# Editing a minibinder against a SigM-family sigma factor

The target is a SigM-family RNA polymerase sigma factor from Eubacteriales.

Target sequence: MGVRFEEVYQRQKHAVYGYLSYMTKDEDTAEDLAQETFLKVYLGLKGFKGDCSEKTWCLTIARNTFLSFARKKQPVLLEEGDMERLEAGYERGPEEKLLEEEKAKLIREVLSSLNADDRTIILLRDYEKMTYAEIARVTGLSETVVKVRLHRARLRYRSRYEQRGGDGCGM

Starting binder sequence: SLMELVRFAFRKRQPDEAIRILEDVAETGDEEIRALFRRARAAVDRGQLEEAQALSEQTLEAWPRSQQ

Predicted complex (target, then binder):
């Protein structure tokens, strides 16, 4: 069990942490939810039948962990709203690195402005490259609803990205 | 790591979850590991969470050696 869990953790930690980092407003909260997610992954590993991919399963737990936290502790995370700066530890580098960091900041700001459902579906499709069937499994939606919601979410994302001076799609 | 999960469970005051991790470890461990696990579980049952955490960490520290 320990070896099996460690392998799952190593394969999935970046996807889980990345998702939670984009869904929350600070890195401490993202880390806390990631640890809670992997505790639940460990405890559920005996019962995992492989009826979906390991990644799909871990991200399902991550999303449910986030929703439970947000509903209870920080409902503002569920709603569309004003941008808040995400904490990101980085230092000034060469001018080209600084430009890339400014684009990454803009992307995070735009994603933060969307409601949680739109953020989730964009992250799963456009960052994690999940299929519509996999996203449907994570979200509990039908594939048809996933397609419709993703289209709408991308339009909202693009509109807000352009509003803030971005050109094209940063995603 | 399992150590990070056990520490997290104690920080969140969920010692029973840590004990579930240790049960798996003890199942594959030698007598030293099983004895440490029994002591950790007893400390949880008595509500002595600081002692329970220390024994749980000792159980995990001993475990890689007992796998061989």
């Amino acid at each position: 069990m320990g070896v099996r869990f460690e392998e799952v953790y190593q394969r999935q930690k970046h996807a889980v942490y990345g998702y939670l980092s984009y869904m929350t407003k600070d890195e401490d909260t993202a880390e806390d939810l990631a640890q809670e997610t992997f505790l639940k992954v460990y405890l559920g590993l005996k019962g995992f039948k492989g009826d979906c991919s390991e990644k799909t399963w871990c991200l399902t737990i991550a999303r449910n962990t986030f929703l439970s936290f947000a509903r209870k502790k920080q409902p503002v995370l569920l709603e569309e709203g004003d941008m808040e700066r995400l904490e990101a530890g980085y230092e000034r580098g060469p001018e080209e690195k600084l430009l890339e960091e400014e684009k990454a900041k803009l992307i995070r700001e735009v994603l933060s402005s969307l409601n949680a459902d739109d953020r989730t579906i964009i992250l799963l499709r456009d960052y994690e490259k999940m299929t519509y069937a996999e996203i449907a499994r994570v979200t509990g939606l039908s594939e048809t609803v996933v397609k419709v919601r993703l289209h709408r979410a991308r339009l909202r994302y693009r509109s807000r990205y352009e509003q803030r001076g971005g050109d094209g799609c940063g995603m | 790591s399992l150590m990070e999960l056990v520490r997290f469970a104690f920080r969140k005051r969920q010692p029973d979850e840590a004990i579930r991790i240790l049960e798996d470890v003890a199942e594959t461990g030698d007598e030293e590991i099983r004895a440490l696990f029994r002591r950790a579980r007893a400390a949880v049952d008595r509500g002595q969470l600081e002692e329970a955490q220390a024994l749980s960490e000792q159980t995990l520290e001993a475990w890689p050696r007992s796998q061989q």

Every structure and binding outcome here is a computed prediction, with no experimental measurement behind it.

## Helix 1 and the target's acidic patch

Variant p.Phe8Thr on the binder; predicted affinity decreases relative to the starting design. In binder helix 1, Phe8 lies across target Asp32, Gln35, Glu36 and Leu39, whereas threonine reaches only Gln35. Binder Lys12 gains a salt bridge to target Glu36, but binder Arg11 loses its hydrogen bond to Gln35. The new charge pair apparently cannot cover the losses, and Phe8 stays.

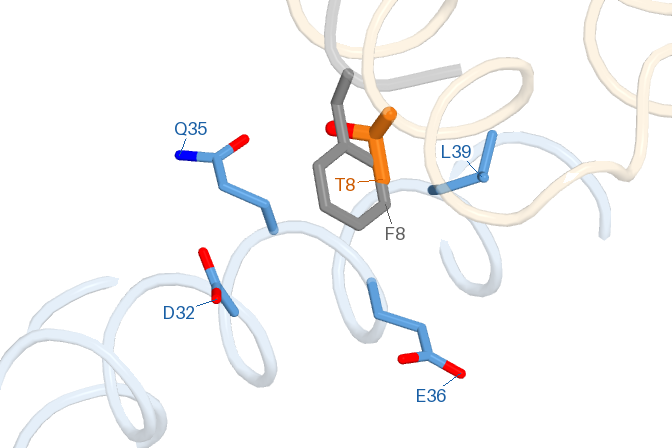
Binder edit p.Phe8Thr, old side chain gray and new one orange, with target Asp32, Gln35, Glu36 and Leu39 in blue. Dashes in these pictures mark polar contacts in a single prediction; the text counts only contacts that most of the models share.

Binding is next assessed for p.Arg11Leu; the variant is predicted to bind less strongly than the starting design. Binder Arg11, in helix 1, forms a salt bridge with target Asp32 and a hydrogen bond with target Gln35. Leucine can make neither and finds no lasting contact of its own, which likely explains the decline. Arg11 is retained.

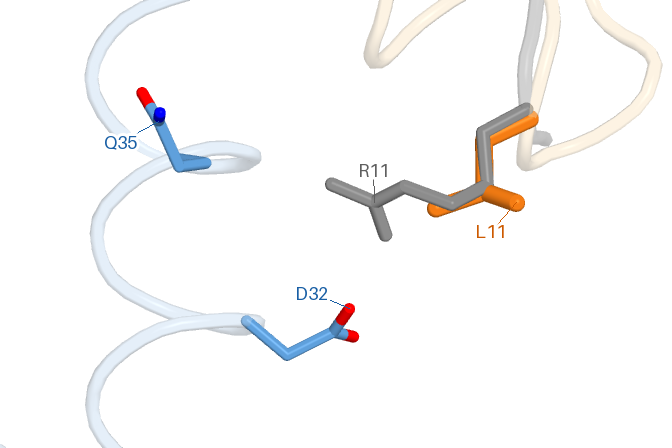
Binder edit p.Arg11Leu beside target Asp32 and Gln35.

Re: p.Phe8Leu with p.Asp24Pro, the modelled binding is far looser than at the start. Originally, binder Asp24 in helix 2 touches target Met1, hydrogen-bonds to Tyr42 and pairs with Lys46. The variant cannot be placed reliably, so its contacts are unknown. Proline removes the charge and may distort the helix, while leucine offers less surface than phenylalanine. Either could matter, and both are dropped.

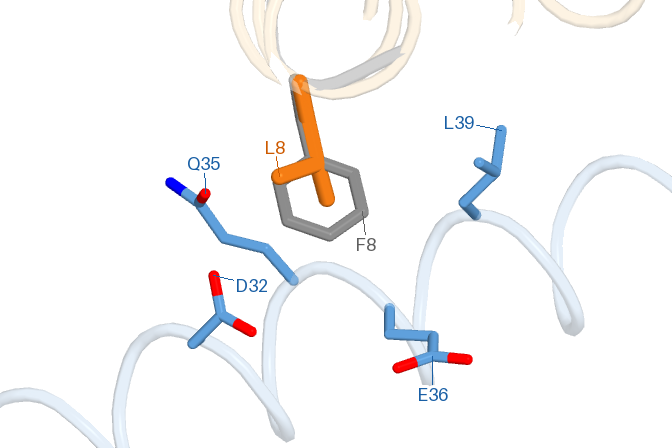
Binder edit p.Phe8Leu, overlaid on the earlier pose, with target Asp32, Gln35, Glu36 and Leu39.

## The binder's N-terminal end and the loop after helix 1

Variant p.Glu4Met on the binder; predicted affinity increases relative to the starting design. Binder Glu4, in helix 1, has no stable partner on the target, while methionine rests against target Tyr9 and Gln35. A flexible, nonpolar side chain plausibly suits the aromatic ring better than a carboxylate does. The edit is carried forward.

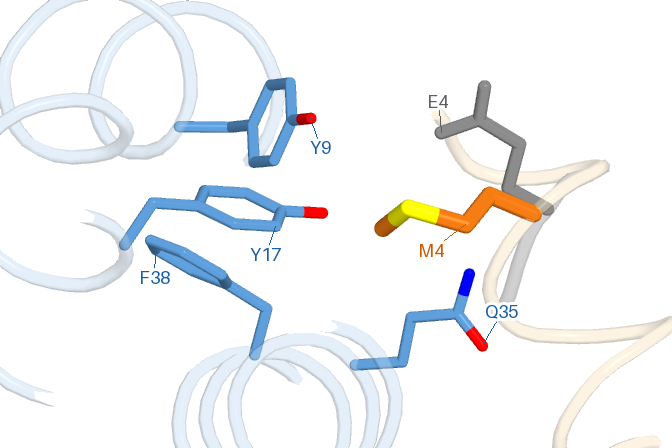
Binder edit p.Glu4Met among target Tyr9, Tyr17, Gln35 and Phe38.

Assessed for target binding, the p.Ser1Leu variant is expected to bind less strongly than the best design so far. Binder Ser1 hydrogen-bonds to target Glu6 and touches Tyr9. Leucine contacts target Phe5, Glu6 and Tyr9, but the hydrogen bond is gone. At this chain end, the link to Glu6 may be worth more than extra packing. Ser1 stays.

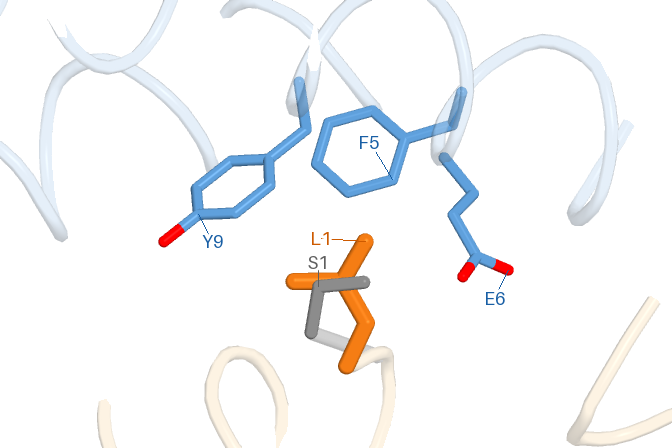
Binder edit p.Ser1Leu near target Phe5, Glu6 and Tyr9.

Re: p.Phe8Thr with p.Gln14Arg, the binder is predicted to hold the target more tightly than the best design so far. Binder position 8 gives up target Glu36 and Leu39, keeping Gln35. In the binder's loop, Gln14 only grazes target Leu39, whereas Arg14 forms a salt bridge with Glu36, as binder Lys12 now does too.

Removing the ring may let both positive side chains gather around this carboxylate. Threonine alone was unfavorable in the starting design and arginine is not tested alone, so the gain belongs to the pair. Both edits are carried forward.

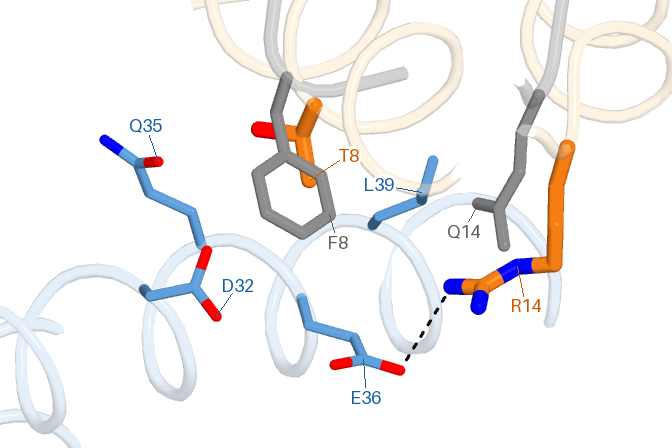
Binder edits p.Phe8Thr and p.Gln14Arg with target Asp32, Gln35, Glu36 and Leu39.

Variant p.Arg14Asn with p.Ile21Met; computed affinity falls steeply relative to the best design so far. Beforehand, binder Arg14 pairs with target Glu36, and binder Ile21 in helix 2 leans on target Tyr42. No trustworthy arrangement emerges for the variant. Asparagine lacks the charge, and methionine may fit the ring less well, but their effects cannot be separated. Neither is kept.

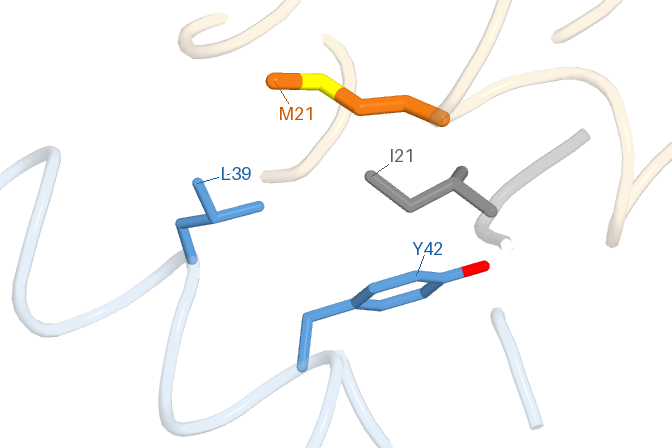
Binder edit p.Ile21Met beside target Leu39 and Tyr42.

Binding is assessed for p.Leu2Val; the variant is modelled as binding less strongly than the best design so far. Binder Leu2, early in helix 1, sits against target Tyr42. Valine, one carbon smaller, only brushes it, suggesting that reach matters here. Leu2 remains.

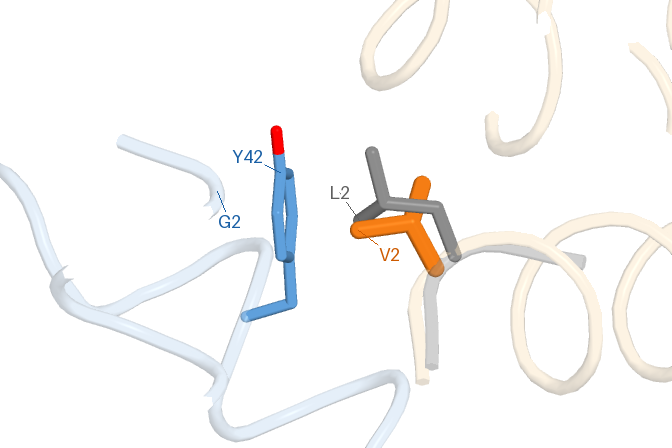
Binder edit p.Leu2Val with target Gly2 and Tyr42.

Re: p.Ser1Tyr, predicted binding is much looser than for the best design so far. The backbone hydrogen bond from binder Ser1 to target Glu6 disappears. Tyrosine instead bonds to the backbone of target Gly2 and lies against Phe5 and Glu6. As with leucine, bulk may displace the terminus, though the contacts do not explain so large a drop. Ser1 is kept.

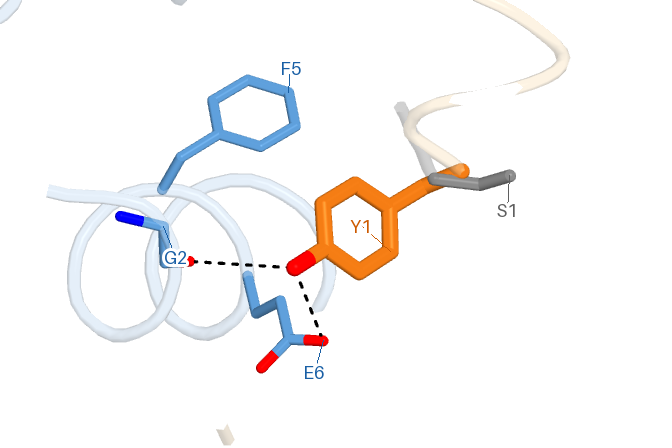
Binder edit p.Ser1Tyr near target Gly2, Phe5 and Glu6.

## Helix 2 and the hydrophobic center

Variant p.Glu17Asp on the binder; predicted affinity roughly matches the best design so far. Binder Glu17, in helix 2, contacts target Leu43, and the shorter aspartate meets both Leu39 and Leu43. Binder Ala9 also reaches target Leu39, but binder Arg14 loses its salt bridge to target Glu36. These changes may cancel, and the edit is not adopted.

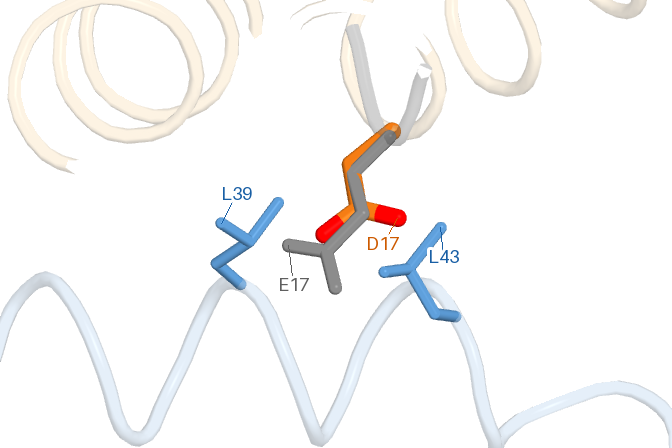
Binder edit p.Glu17Asp beside target Leu39 and Leu43.

Binding is assessed for p.Leu5Arg with p.Arg20Glu; the variant is predicted to bind far less strongly than the best design so far. Binder Leu5, in helix 1, nestles among target Phe5, Phe38, Leu39 and Tyr42, and binder Arg20, in helix 2, touches target Leu43. The variant yields no dependable complex. Burying a charge in that nonpolar pocket is a likely cost, although the two edits arrive together. Both are discarded.

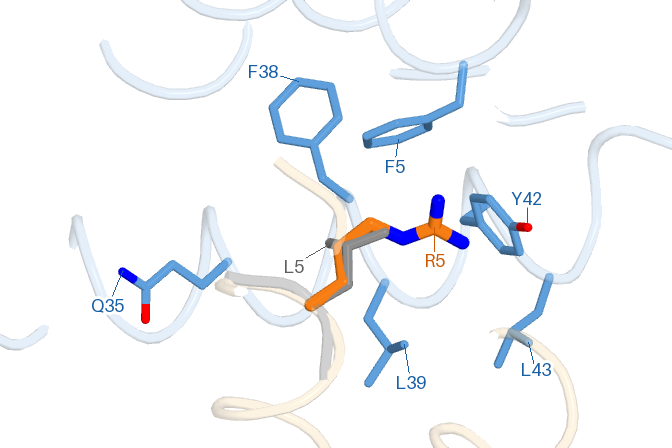
Binder edit p.Leu5Arg, overlaid on the earlier pose, with target Phe5, Gln35, Phe38, Leu39, Tyr42 and Leu43.

Re: p.Thr28Glu, the binder is expected to hold the target about as tightly as the best design so far. Binder Thr28, in helix 2, makes no persistent contact, and glutamate merely skims target Met1. Binder Leu2 adds a contact with target Gly2. Position 28 seems too peripheral to matter much, and threonine stays.

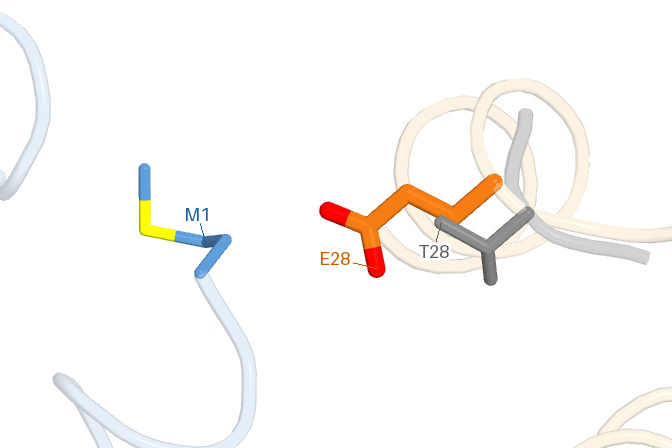
Binder edit p.Thr28Glu near target Met1.

Variant p.Glu17Gly with p.Ile21Leu; computed affinity drops sharply relative to the best design so far. Binder Gly17 retains little of glutamate's contact with target Leu43, while binder Leu21 meets target Tyr42 as isoleucine does. The binder shifts, however, and its Ser1, Met4 and Leu5 lose target Glu6, Tyr9 and Phe38, respectively. Glycine may loosen helix 2, or leucine's different branching may alter the fit. Neither edit is kept.

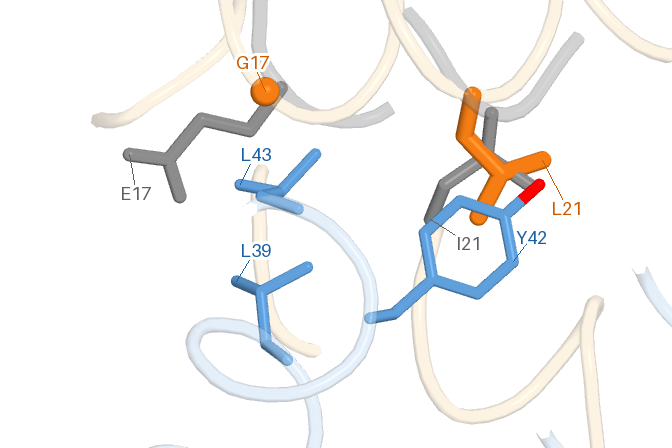
Binder edits p.Ile21Leu and p.Glu17Gly with target Leu39, Tyr42 and Leu43.

Assessed for target binding, p.Leu5Phe with p.Arg11Phe is modelled as binding much less strongly than the best design so far. The edits replace the binder's pocket-filling leucine and its arginine partner for target Asp32 and Gln35, and the resulting placement is too uncertain to give contacts. A ring may crowd the pocket at position 5, and at position 11, like leucine, it cannot supply the polar links. Their shares are unknown, and both are dropped.

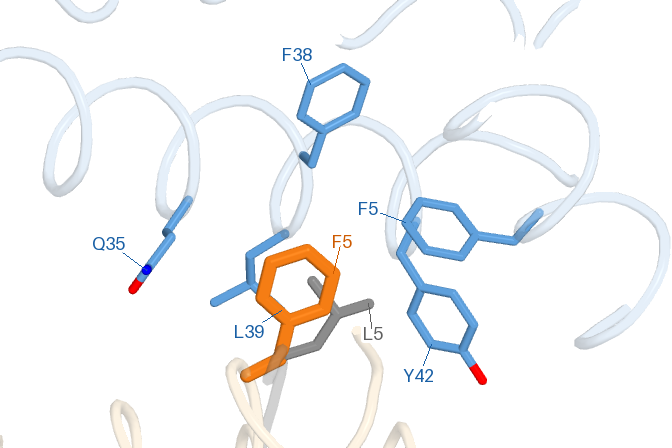
Binder edit p.Leu5Phe among target Phe5, Gln35, Phe38, Leu39 and Tyr42.

Re: p.Glu17Asp with p.Arg20Glu, predicted binding is much like that of the best design so far. Binder Asp17 again adds target Leu39 to its Leu43 contact, and binder Glu20 rests on Leu43 just as arginine does. Charge at position 20 seems unimportant, which points to p.Leu5Arg as the likelier cause of the earlier loss involving p.Arg20Glu. Glu17 and Arg20 remain.

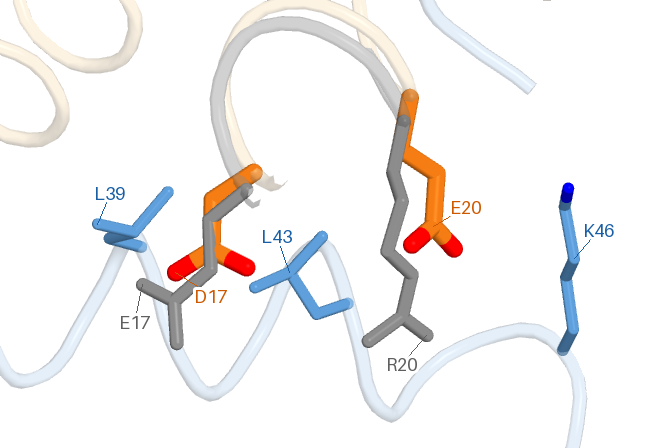
Binder edits p.Glu17Asp and p.Arg20Glu with target Leu39, Leu43 and Lys46.

Variant p.Leu5His with p.Arg14Lys; predicted affinity decreases greatly relative to the best design so far. With no reliable model of the complex, the fate of binder Leu5's pocket contacts and binder Arg14's bridge to target Glu36 cannot be read. Lysine preserves the charge, so a polar histidine in the nonpolar pocket is the stronger suspect, though neither edit is isolated. Neither is adopted.

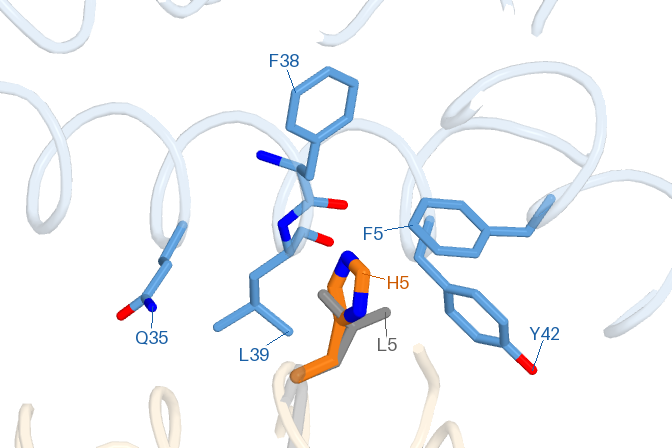
Binder edit p.Leu5His, overlaid on the earlier pose, with target Phe5, Gln35, Phe38, Leu39 and Tyr42.

Binding is assessed for p.Asp24Glu; the variant is expected to bind less strongly than the best design so far. Binder Glu24 keeps aspartate's contact with target Met1 and its hydrogen bond to Tyr42, but loses the salt bridge to target Lys46. It adds packing against Tyr42, and binder Thr8 reaches target Leu39, apparently without making up the difference. The extra carbon probably misplaces the charge, and Asp24 stays.

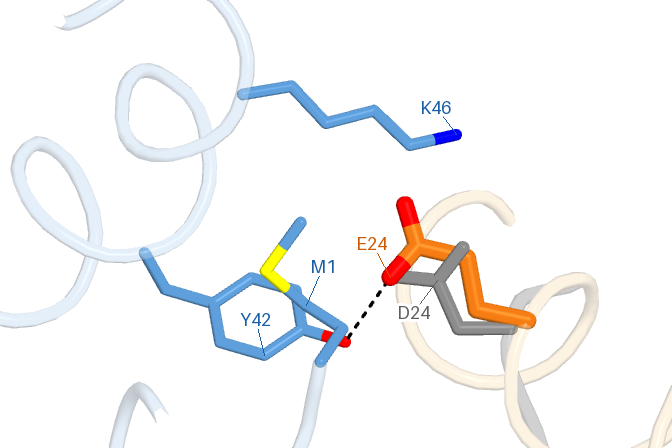
Binder edit p.Asp24Glu with target Met1, Tyr42 and Lys46.

## The whole interface

The best design overall carries p.Glu4Met, p.Phe8Thr and p.Gln14Arg. It is predicted to bind far more strongly than the starting design, with a confidently modelled interface.

Final binder sequence: SLMMLVRTAFRKRRPDEAIRILEDVAETGDEEIRALFRRARAAVDRGQLEEAQALSEQTLEAWPRSQQ

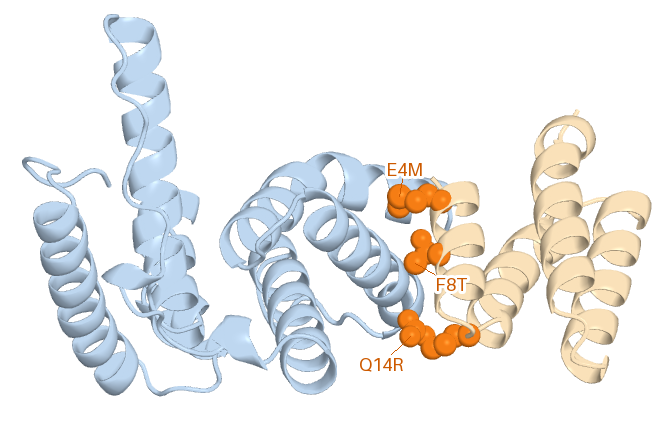
The final complex, with the target pale blue, the binder pale orange and the side chains that differ from the start as orange spheres.

The predictions favor a nonpolar center with matched charges on either side. Binder Leu5 fills the pocket of target Phe5, Phe38, Leu39 and Tyr42, binder Leu2 and Ile21 rest on Tyr42, and binder Met4 extends the packing to target Tyr9. On one side, binder Arg11, Lys12 and Arg14 meet target Asp32 and Glu36, with a small threonine at position 8 favored only in the company of Arg14. On the other, the short binder Asp24 links target Tyr42 and Lys46. Binder positions 17, 20 and 28 tolerate the acidic replacements tried.

The predictions disfavor bulk at binder position 1, a shorter side chain at 2, a nonpolar one at 11 and a longer acid at 24. On the less direct evidence of paired edits, they also argue against replacing Leu5 or Ile21, and against glycine or proline at the contact positions of helix 2.